# Shaping a nanobody against a phage minor tail protein

The target is a Caudoviricetes minor tail protein, possibly one domain of it: MTRYFYVPGMAHPYWIVSEEHDWPEPGDVTTVATNSAASTDMGDLYDTEFFDLFPNAVEISKEEFKAR

The starting binder is a nanobody: QVQLQESGGGLVQPGGSLRLSCAASGFEVSKVSTGWFRQAPGKEREFVAASHGGDRIINYADSVKGRFTISTDNAKNTVYLQMNSLNSGDTAVYYCAAHVKIEDDGGGPKMKRYWGQGTQVTVSS

The two are predicted to dock like this:
Amino acid sequence: MTRYFYVPGMAHPYWIVSEEHDWPEPGDVTTVATNSAASTDMGDLYDTEFFDLFPNAVEISKEEFKAR
Amino acid sequence: QVQLQESGGGLVQPGGSLRLSCAASGFEVSKVSTGWFRQAPGKEREFVAASHGGDRIINYADSVKGRFTISTDNAKNTVYLQMNSLNSGDTAVYYCAAHVKIEDDGGGPKMKRYWGQGTQVTVSS
Repeated sequence: MTRYFYVPGMAHPYWIVSEEHDWPEPGDVTTVATNSAASTDMGDLYDTEFFDLFPNAVEISKEEFKAR
Repeated sequence: QVQLQESGGGLVQPGGSLRLSCAASGFEVSKVSTGWFRQAPGKEREFVAASHGGDRIINYADSVKGRFTISTDNAKNTVYLQMNSLNSGDTAVYYCAAHVKIEDDGGGPKMKRYWGQGTQVTVSS
């Protein structure tokens, strides 16, 4: 399941949040957030990190994300 | 050109220590999820340790907690596994793995799992 987000005030505001199944262990689901821009200093965010850092993030549609 | 190369395996006595290295290229180890896995003869590959985002979030298998330490060195782009208090149950081929994003056609990046070739650790009395 993939979700798309806009973070107001960021230079590169578009983020993707997805679930990685069977990582690190079989049966695990690891939540991974990644910035859509190639050049970001943060790298990927895991579990609750994205939502903790960006409580004002706005969920957007896949169509809105693709139009960015 | 994502590549992972393990090194540092060898023969060690029970109670001994060993440090494994995983040199990475094609991505930055501190920006992704990396992990160590092992496979003993006749057994399935099992999880050992994972480091998410350059040691911000670390997980260990119960059987290695307190004895093994995963860490990353961004300057060398290398993931380490420090193994202390080794016992015969730790004998296995150890594999490095990483979940690295790959670009797709505008629907957003996807994650792909990459593996090294492995390094043998043998604990014998």

The site spans an acidic stretch around target Trp23, a strand and loop running from target Thr34 through Asp44 and Tyr46, and helices bearing target Glu49 and Phe65. Numbering is sequential along each chain, following no antibody scheme. All structures and binding effects come from computer modelling, not measurement.

Substitutions are always in the binder. Each mutant is built on, and compared with, the incumbent, the best design so far.

## The Phe65 helix, Trp23 and the acidic loop

Is the pair p.Gly107Arg and p.Gly108Ile enhancing, neutral or detrimental? Enhancing, by prediction, and both are carried forward. The two CDR3 glycines only graze the target. Arg107 hydrogen-bonds to the backbone of target Lys66 and, through its own backbone, to target Arg68, while Ile108 rests against target Phe65 and Lys66. This mutant alone cannot divide the credit.

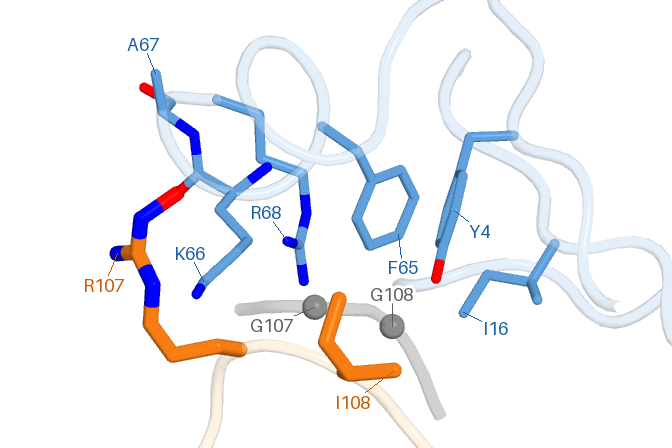
Binder p.Gly107Arg and p.Gly108Ile near target Phe65, Lys66 and Arg68, with old residues gray, new ones orange and the target blue. Here and below, any dashes link polar atoms that lie close in one sampled model; the text follows the consensus of the predictions, so the two can differ.

Do p.Arg56Pro and p.Ile108Phe together hurt or help? They hurt predicted binding badly, leaving no reliable pose. In the incumbent, CDR2's Arg56 forms a salt bridge with target Glu49 and hydrogen-bonds to the backbone of target Asp44. Proline can do neither, though the bulkier Phe108 may also contribute.

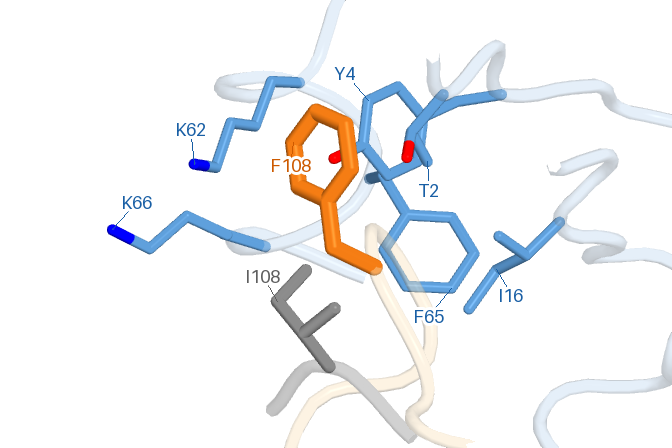
Binder p.Ile108Phe, overlaid on the incumbent's pose near target Phe65 and Lys66.

Is p.Arg113Gly likely to be harmful? Yes, it is predicted to be very harmful. CDR3's Arg113 lies against target Trp23 and hydrogen-bonds to the backbone of target His21 and Asp22. Glycine has no side chain for either job, which may be why the mutant cannot be placed with confidence.

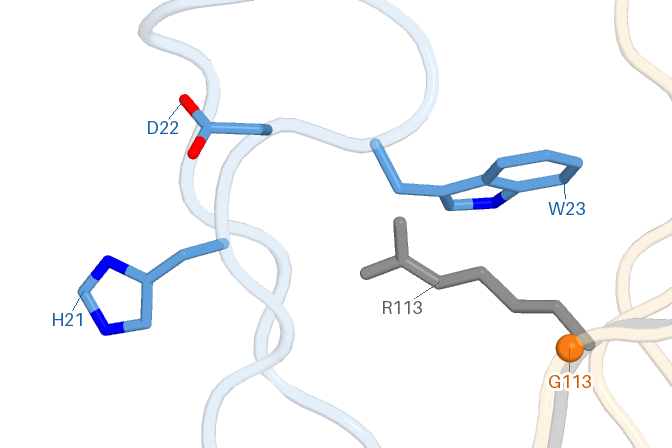
Binder p.Arg113Gly beside target His21, Asp22 and Trp23.

What is the likely effect of p.Arg56Ser with p.Ile57Glu? A large loss in computed binding, with no dependable pose. Serine cannot replace Arg56's salt bridge. Ile57 only brushes target Tyr46, Asp47 and Glu49, but glutamate there would bring negative charge near two acids. Either change could be responsible.

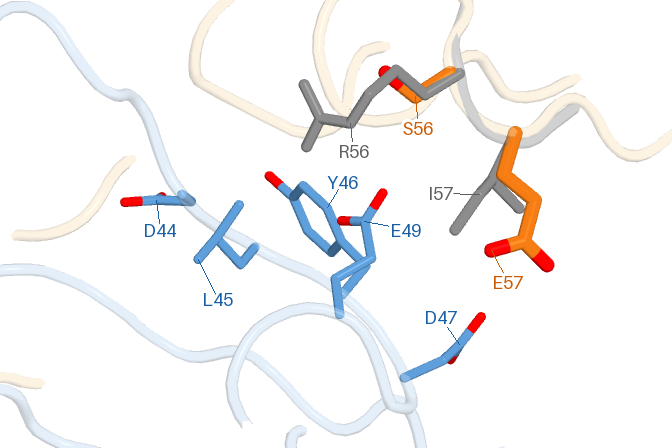
Binder p.Arg56Ser and p.Ile57Glu, overlaid near target Asp44, Asp47 and Glu49.

Where does p.Lys101Glu stand against the incumbent? Far behind in predicted binding, and its placement is uncertain. CDR3's Lys101 leans on target Thr34 and hydrogen-bonds to the backbone of target Asn35 and Ala37. A carboxylate cannot donate such bonds and is probably unwelcome on this acidic target.

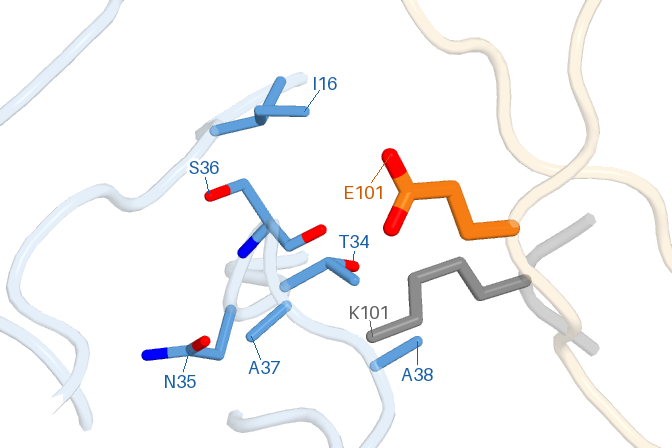
Binder p.Lys101Glu beside target Thr34, Asn35 and Ala37.

## Around Asp44 and Tyr46

Do p.Lys31Arg and p.Ile108Trp make a better, worse or equivalent binder? A worse one, as modelled. In CDR1, Arg31 keeps lysine's contacts with target Thr40, Gly43 and Asp44. Trp108 adds target Tyr4 and Lys62 to isoleucine's partners, and binder Ile57 settles against target Tyr46 and Glu49. These added contacts do not explain the decline.

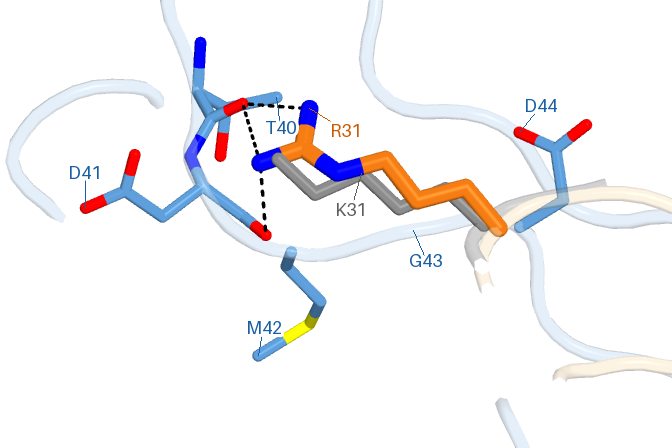
Binder p.Lys31Arg beside target Thr40, Gly43 and Asp44.

How should p.Val32Ala be classified? As detrimental to predicted affinity. CDR1's Val32 skims target Asp44 and Tyr46, whereas alanine skims only the tyrosine. Elsewhere, binder Ile108 loses its packing against target Lys66, while binder Ile57 gains some against target Tyr46 and Glu49. Valine may support the loop's shape, but the contacts give no clear cause.

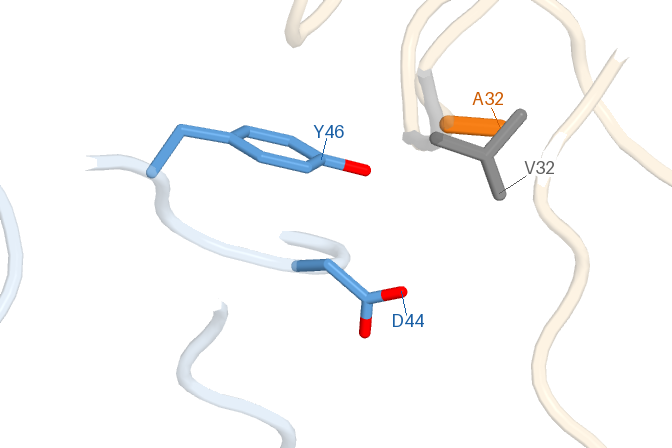
Binder p.Val32Ala beside target Asp44 and Tyr46.

Does p.Arg56Leu hurt or help? It hurts modelled binding severely, and no convincing pose emerges. Leucine offers hydrophobic bulk, but no charge for target Glu49 and no side-chain donor for the backbone of target Asp44. As a lone substitution, it suggests that arginine's polar tip matters.

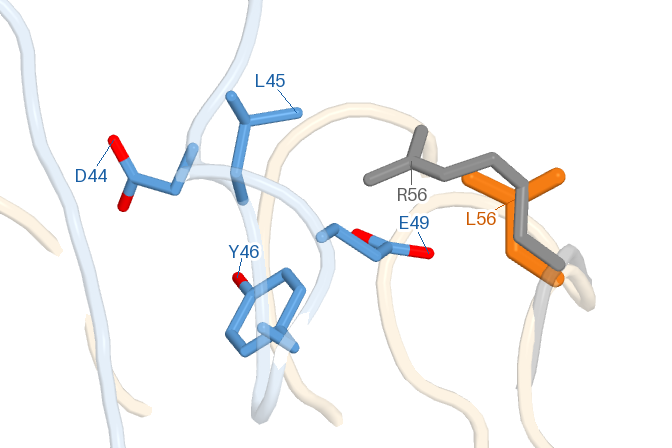
Binder p.Arg56Leu beside target Asp44 and Glu49.

Are p.Val32Trp and p.Ile57Leu likely to do harm together? Yes, great harm is predicted, and the complex is left unresolved. Both original residues touch the target only lightly, around its Tyr46. Tryptophan may be too large for valine's space, although leucine's different branching cannot be excluded.

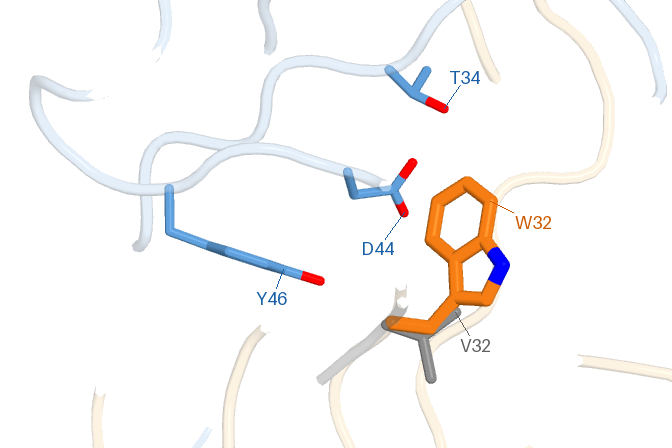
Binder p.Val32Trp, overlaid near target Thr34, Asp44 and Tyr46.

What is likely to follow from p.Arg56Gly with p.Arg107Gly? A steep predicted loss, without a trustworthy pose. The binder gives up one side chain that reaches target Asp44 and Glu49 and another that reaches target Lys66. The leucine result makes position 56 the stronger suspect.

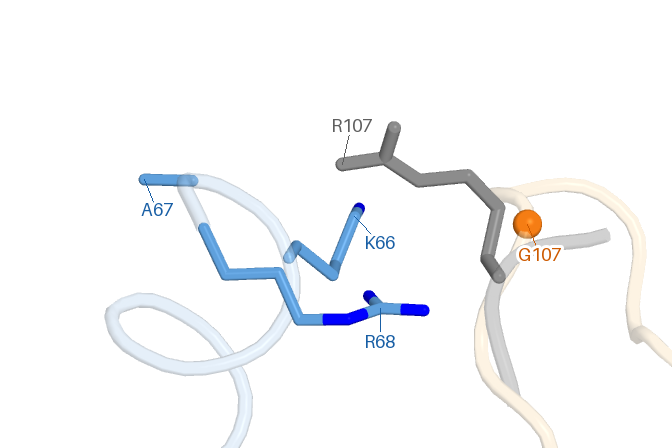
Binder p.Arg107Gly beside target Lys66, Ala67 and Arg68.

Where does p.Lys31Glu place relative to the incumbent? Far behind, by computation, with no settled pose. Lys31 hydrogen-bonds to the backbone of target Thr40, lies against target Gly43 and pairs backbone to backbone with target Asp44. Glutamate removes the side-chain donor and probably repels target Asp41 and Asp44.

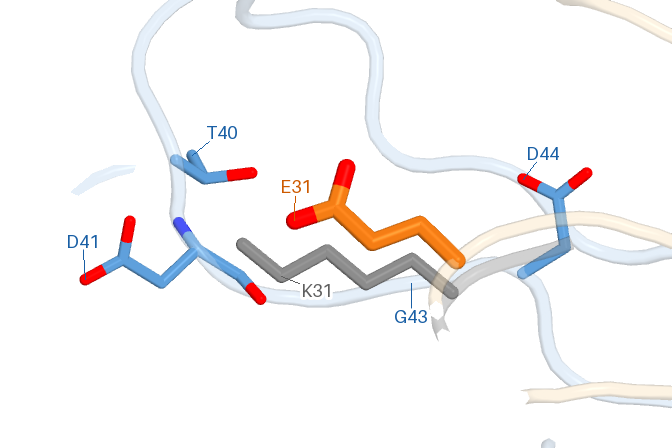
Binder p.Lys31Glu beside target Thr40, Asp41 and Asp44.

Is a binder with p.Ser33Glu and p.Met111Gln better, worse or equivalent? Much worse, as predicted, and not reliably positioned. CDR1's Ser33 nestles against target Trp23 and Tyr46 with hydrogen bonds to both, while CDR3's Met111 contacts target Glu20. Glutamate plausibly crowds the aromatic rings, but neither substitution is tested alone.

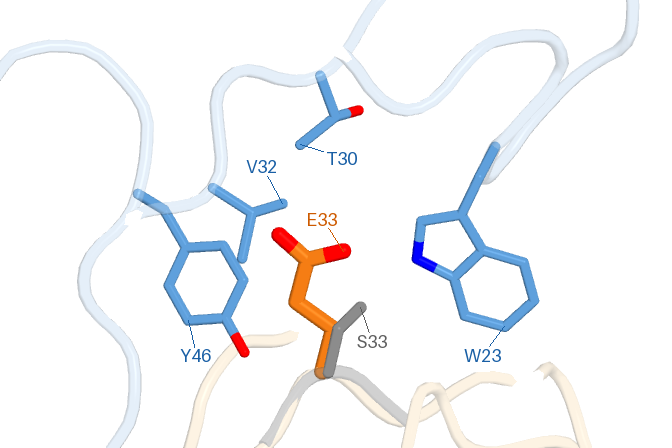
Binder p.Ser33Glu, overlaid near target Trp23 and Tyr46.

## The CDR3 tip and CDR2

Is p.Arg107Gly alone enhancing, neutral or detrimental? Neutral in predicted affinity, so the incumbent keeps Arg107. Glycine loses the bond to target Lys66 but retains its own backbone bond to target Arg68, and binder Lys31 gains contact with target Asp41. This points to Ile108 as the source of the first mutant's gain.

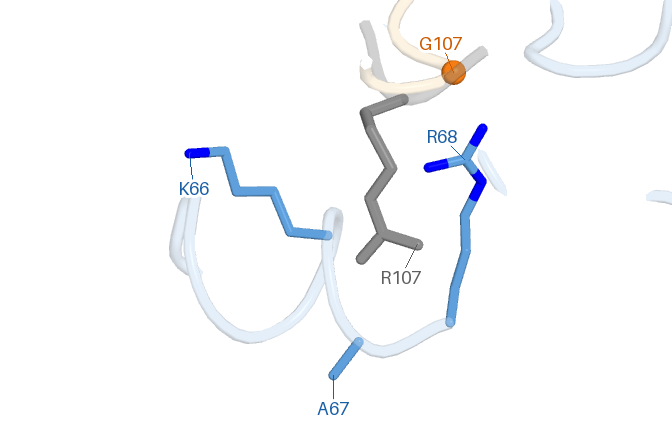
Binder p.Arg107Gly near target Lys66 and Arg68.

Does p.His52Tyr help or hurt? It hurts computed binding greatly. CDR2's His52 sits against target Tyr46. A longer ring may not fit there, though with no credible pose that remains an inference.

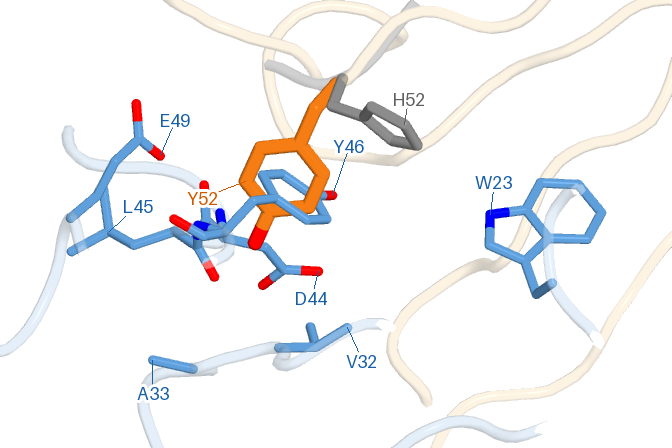
Binder p.His52Tyr, overlaid near target Trp23, Asp44 and Tyr46.

Is p.Gly106Asp likely to be harmful? No, it is predicted to be neutral, and it is not kept. Gly106 has no lasting target contact. Aspartate forms a salt bridge with target Lys66, and binder Ile108 reaches target Lys62. The cost of shedding water may offset the new charge pair.

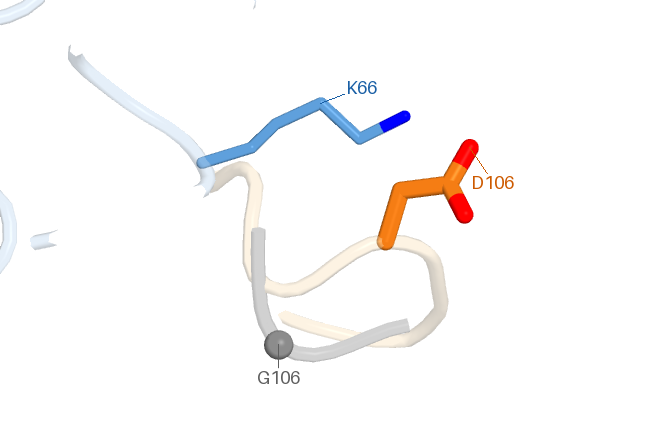
Binder p.Gly106Asp beside target Lys66.

What is the likely effect of p.Ser56 replacing arginine on its own, that is, p.Arg56Ser? A large loss in expected binding, again with an uncertain pose. Serine is uncharged and probably too short to span target Asp44 and Glu49. The drop seen earlier therefore does not require p.Ile57Glu.

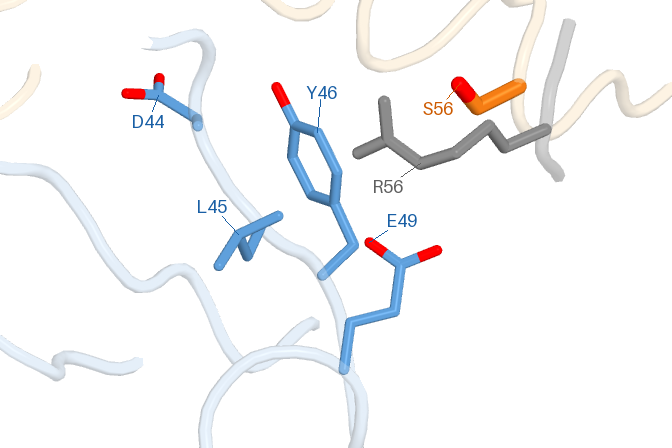
Binder p.Arg56Ser beside target Asp44 and Glu49.

## CDR3 along the target's strands

Where does p.Pro109Ile stand against the incumbent? Behind it in modelled binding. Proline fits against target Ile16 and Phe65, which isoleucine merely brushes. Binder Lys31 loses its contacts with target Thr40, Gly43 and Asp44, although new links appear, including a salt bridge from binder Lys101 to target Asp44. Proline's rigidity may help seat the whole interface.

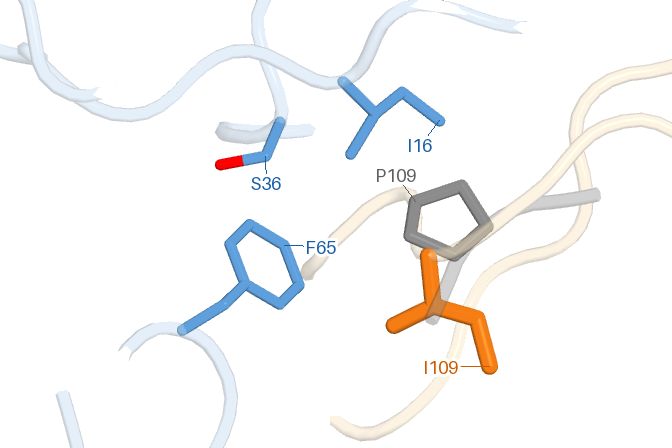
Binder p.Pro109Ile beside target Ile16, Ser36 and Phe65.

Do p.Lys101Arg and p.Ile108Tyr give a better, worse or equivalent binder? A worse one, by prediction. Arg101 keeps the backbone bond to target Asn35 but trades target Thr34 and Ala37 for Ser36 and Ala38. Tyr108 meets target Phe65 and Lys66 as isoleucine does. Either the shifted contacts or the larger ring could be the cause.

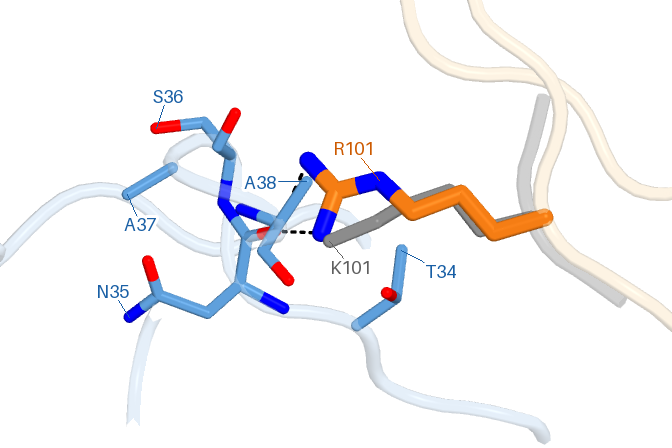
Binder p.Lys101Arg beside target Thr34 through Ala38.

Is p.Met111His enhancing, neutral or detrimental? Enhancing for predicted affinity, and it is carried forward. Methionine rests on target Glu20, whereas histidine lies against target Thr34 and hydrogen-bonds to target Asp44. Binder Arg113 now forms a salt bridge with target Glu20, and binder Ile57 closes on target Tyr46 and Glu49. A polar ring plausibly suits these acidic surroundings better.

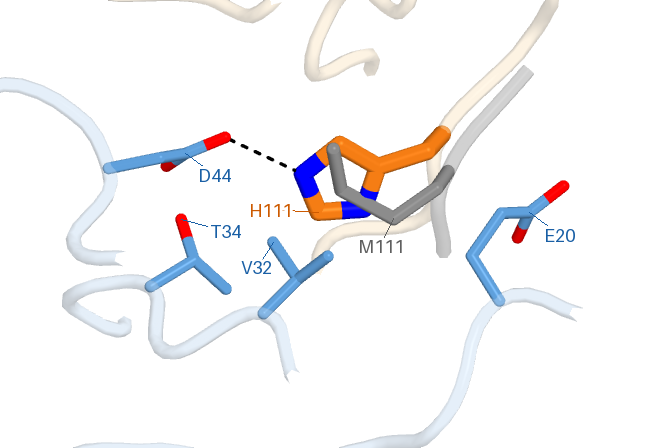
Binder p.Met111His beside target Glu20, Thr34 and Asp44.

## The whole interface

The best design combines p.Gly107Arg, p.Gly108Ile and p.Met111His. It has a confidently modelled interface and is predicted to bind far better than the starting nanobody.

Its sequence is: QVQLQESGGGLVQPGGSLRLSCAASGFEVSKVSTGWFRQAPGKEREFVAASHGGDRIINYADSVKGRFTISTDNAKNTVYLQMNSLNSGDTAVYYCAAHVKIEDDGRIPKHKRYWGQGTQVTVSS

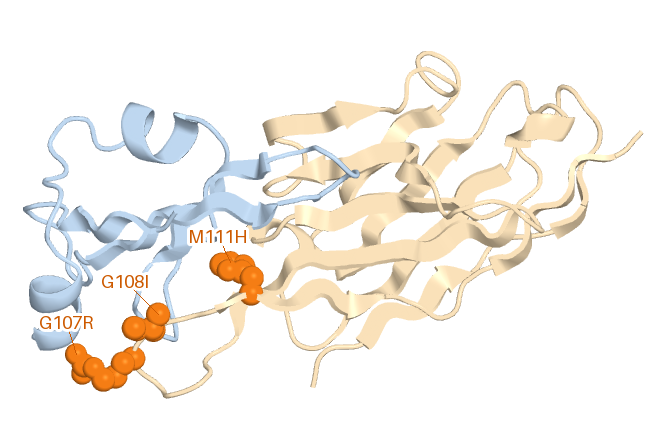
The final complex, with the target pale blue, the binder pale orange and side chains that differ from the start as orange spheres.

What does this target want from a binder? The predictions favor positively charged hydrogen-bond donors facing its acids and exposed backbone: binder Lys31, Arg56, Lys101 and Arg113. Around target Trp23 and Tyr46, they favor keeping binder Val32 and His52, and probably the small Ser33. In CDR3 they favor aliphatic Ile108 against target Phe65, rigid Pro109 against target Ile16 and polar His111 near target Asp44. Binder positions 106 and 107 appear more tolerant.

The predictions argue against replacing binder Arg56, stripping the side chain from Arg113, or putting acids at 31 and 101. Aromatics at binder position 108 also look unpromising, though each is tested only alongside another substitution. Extra contacts alone do not ensure better predicted binding.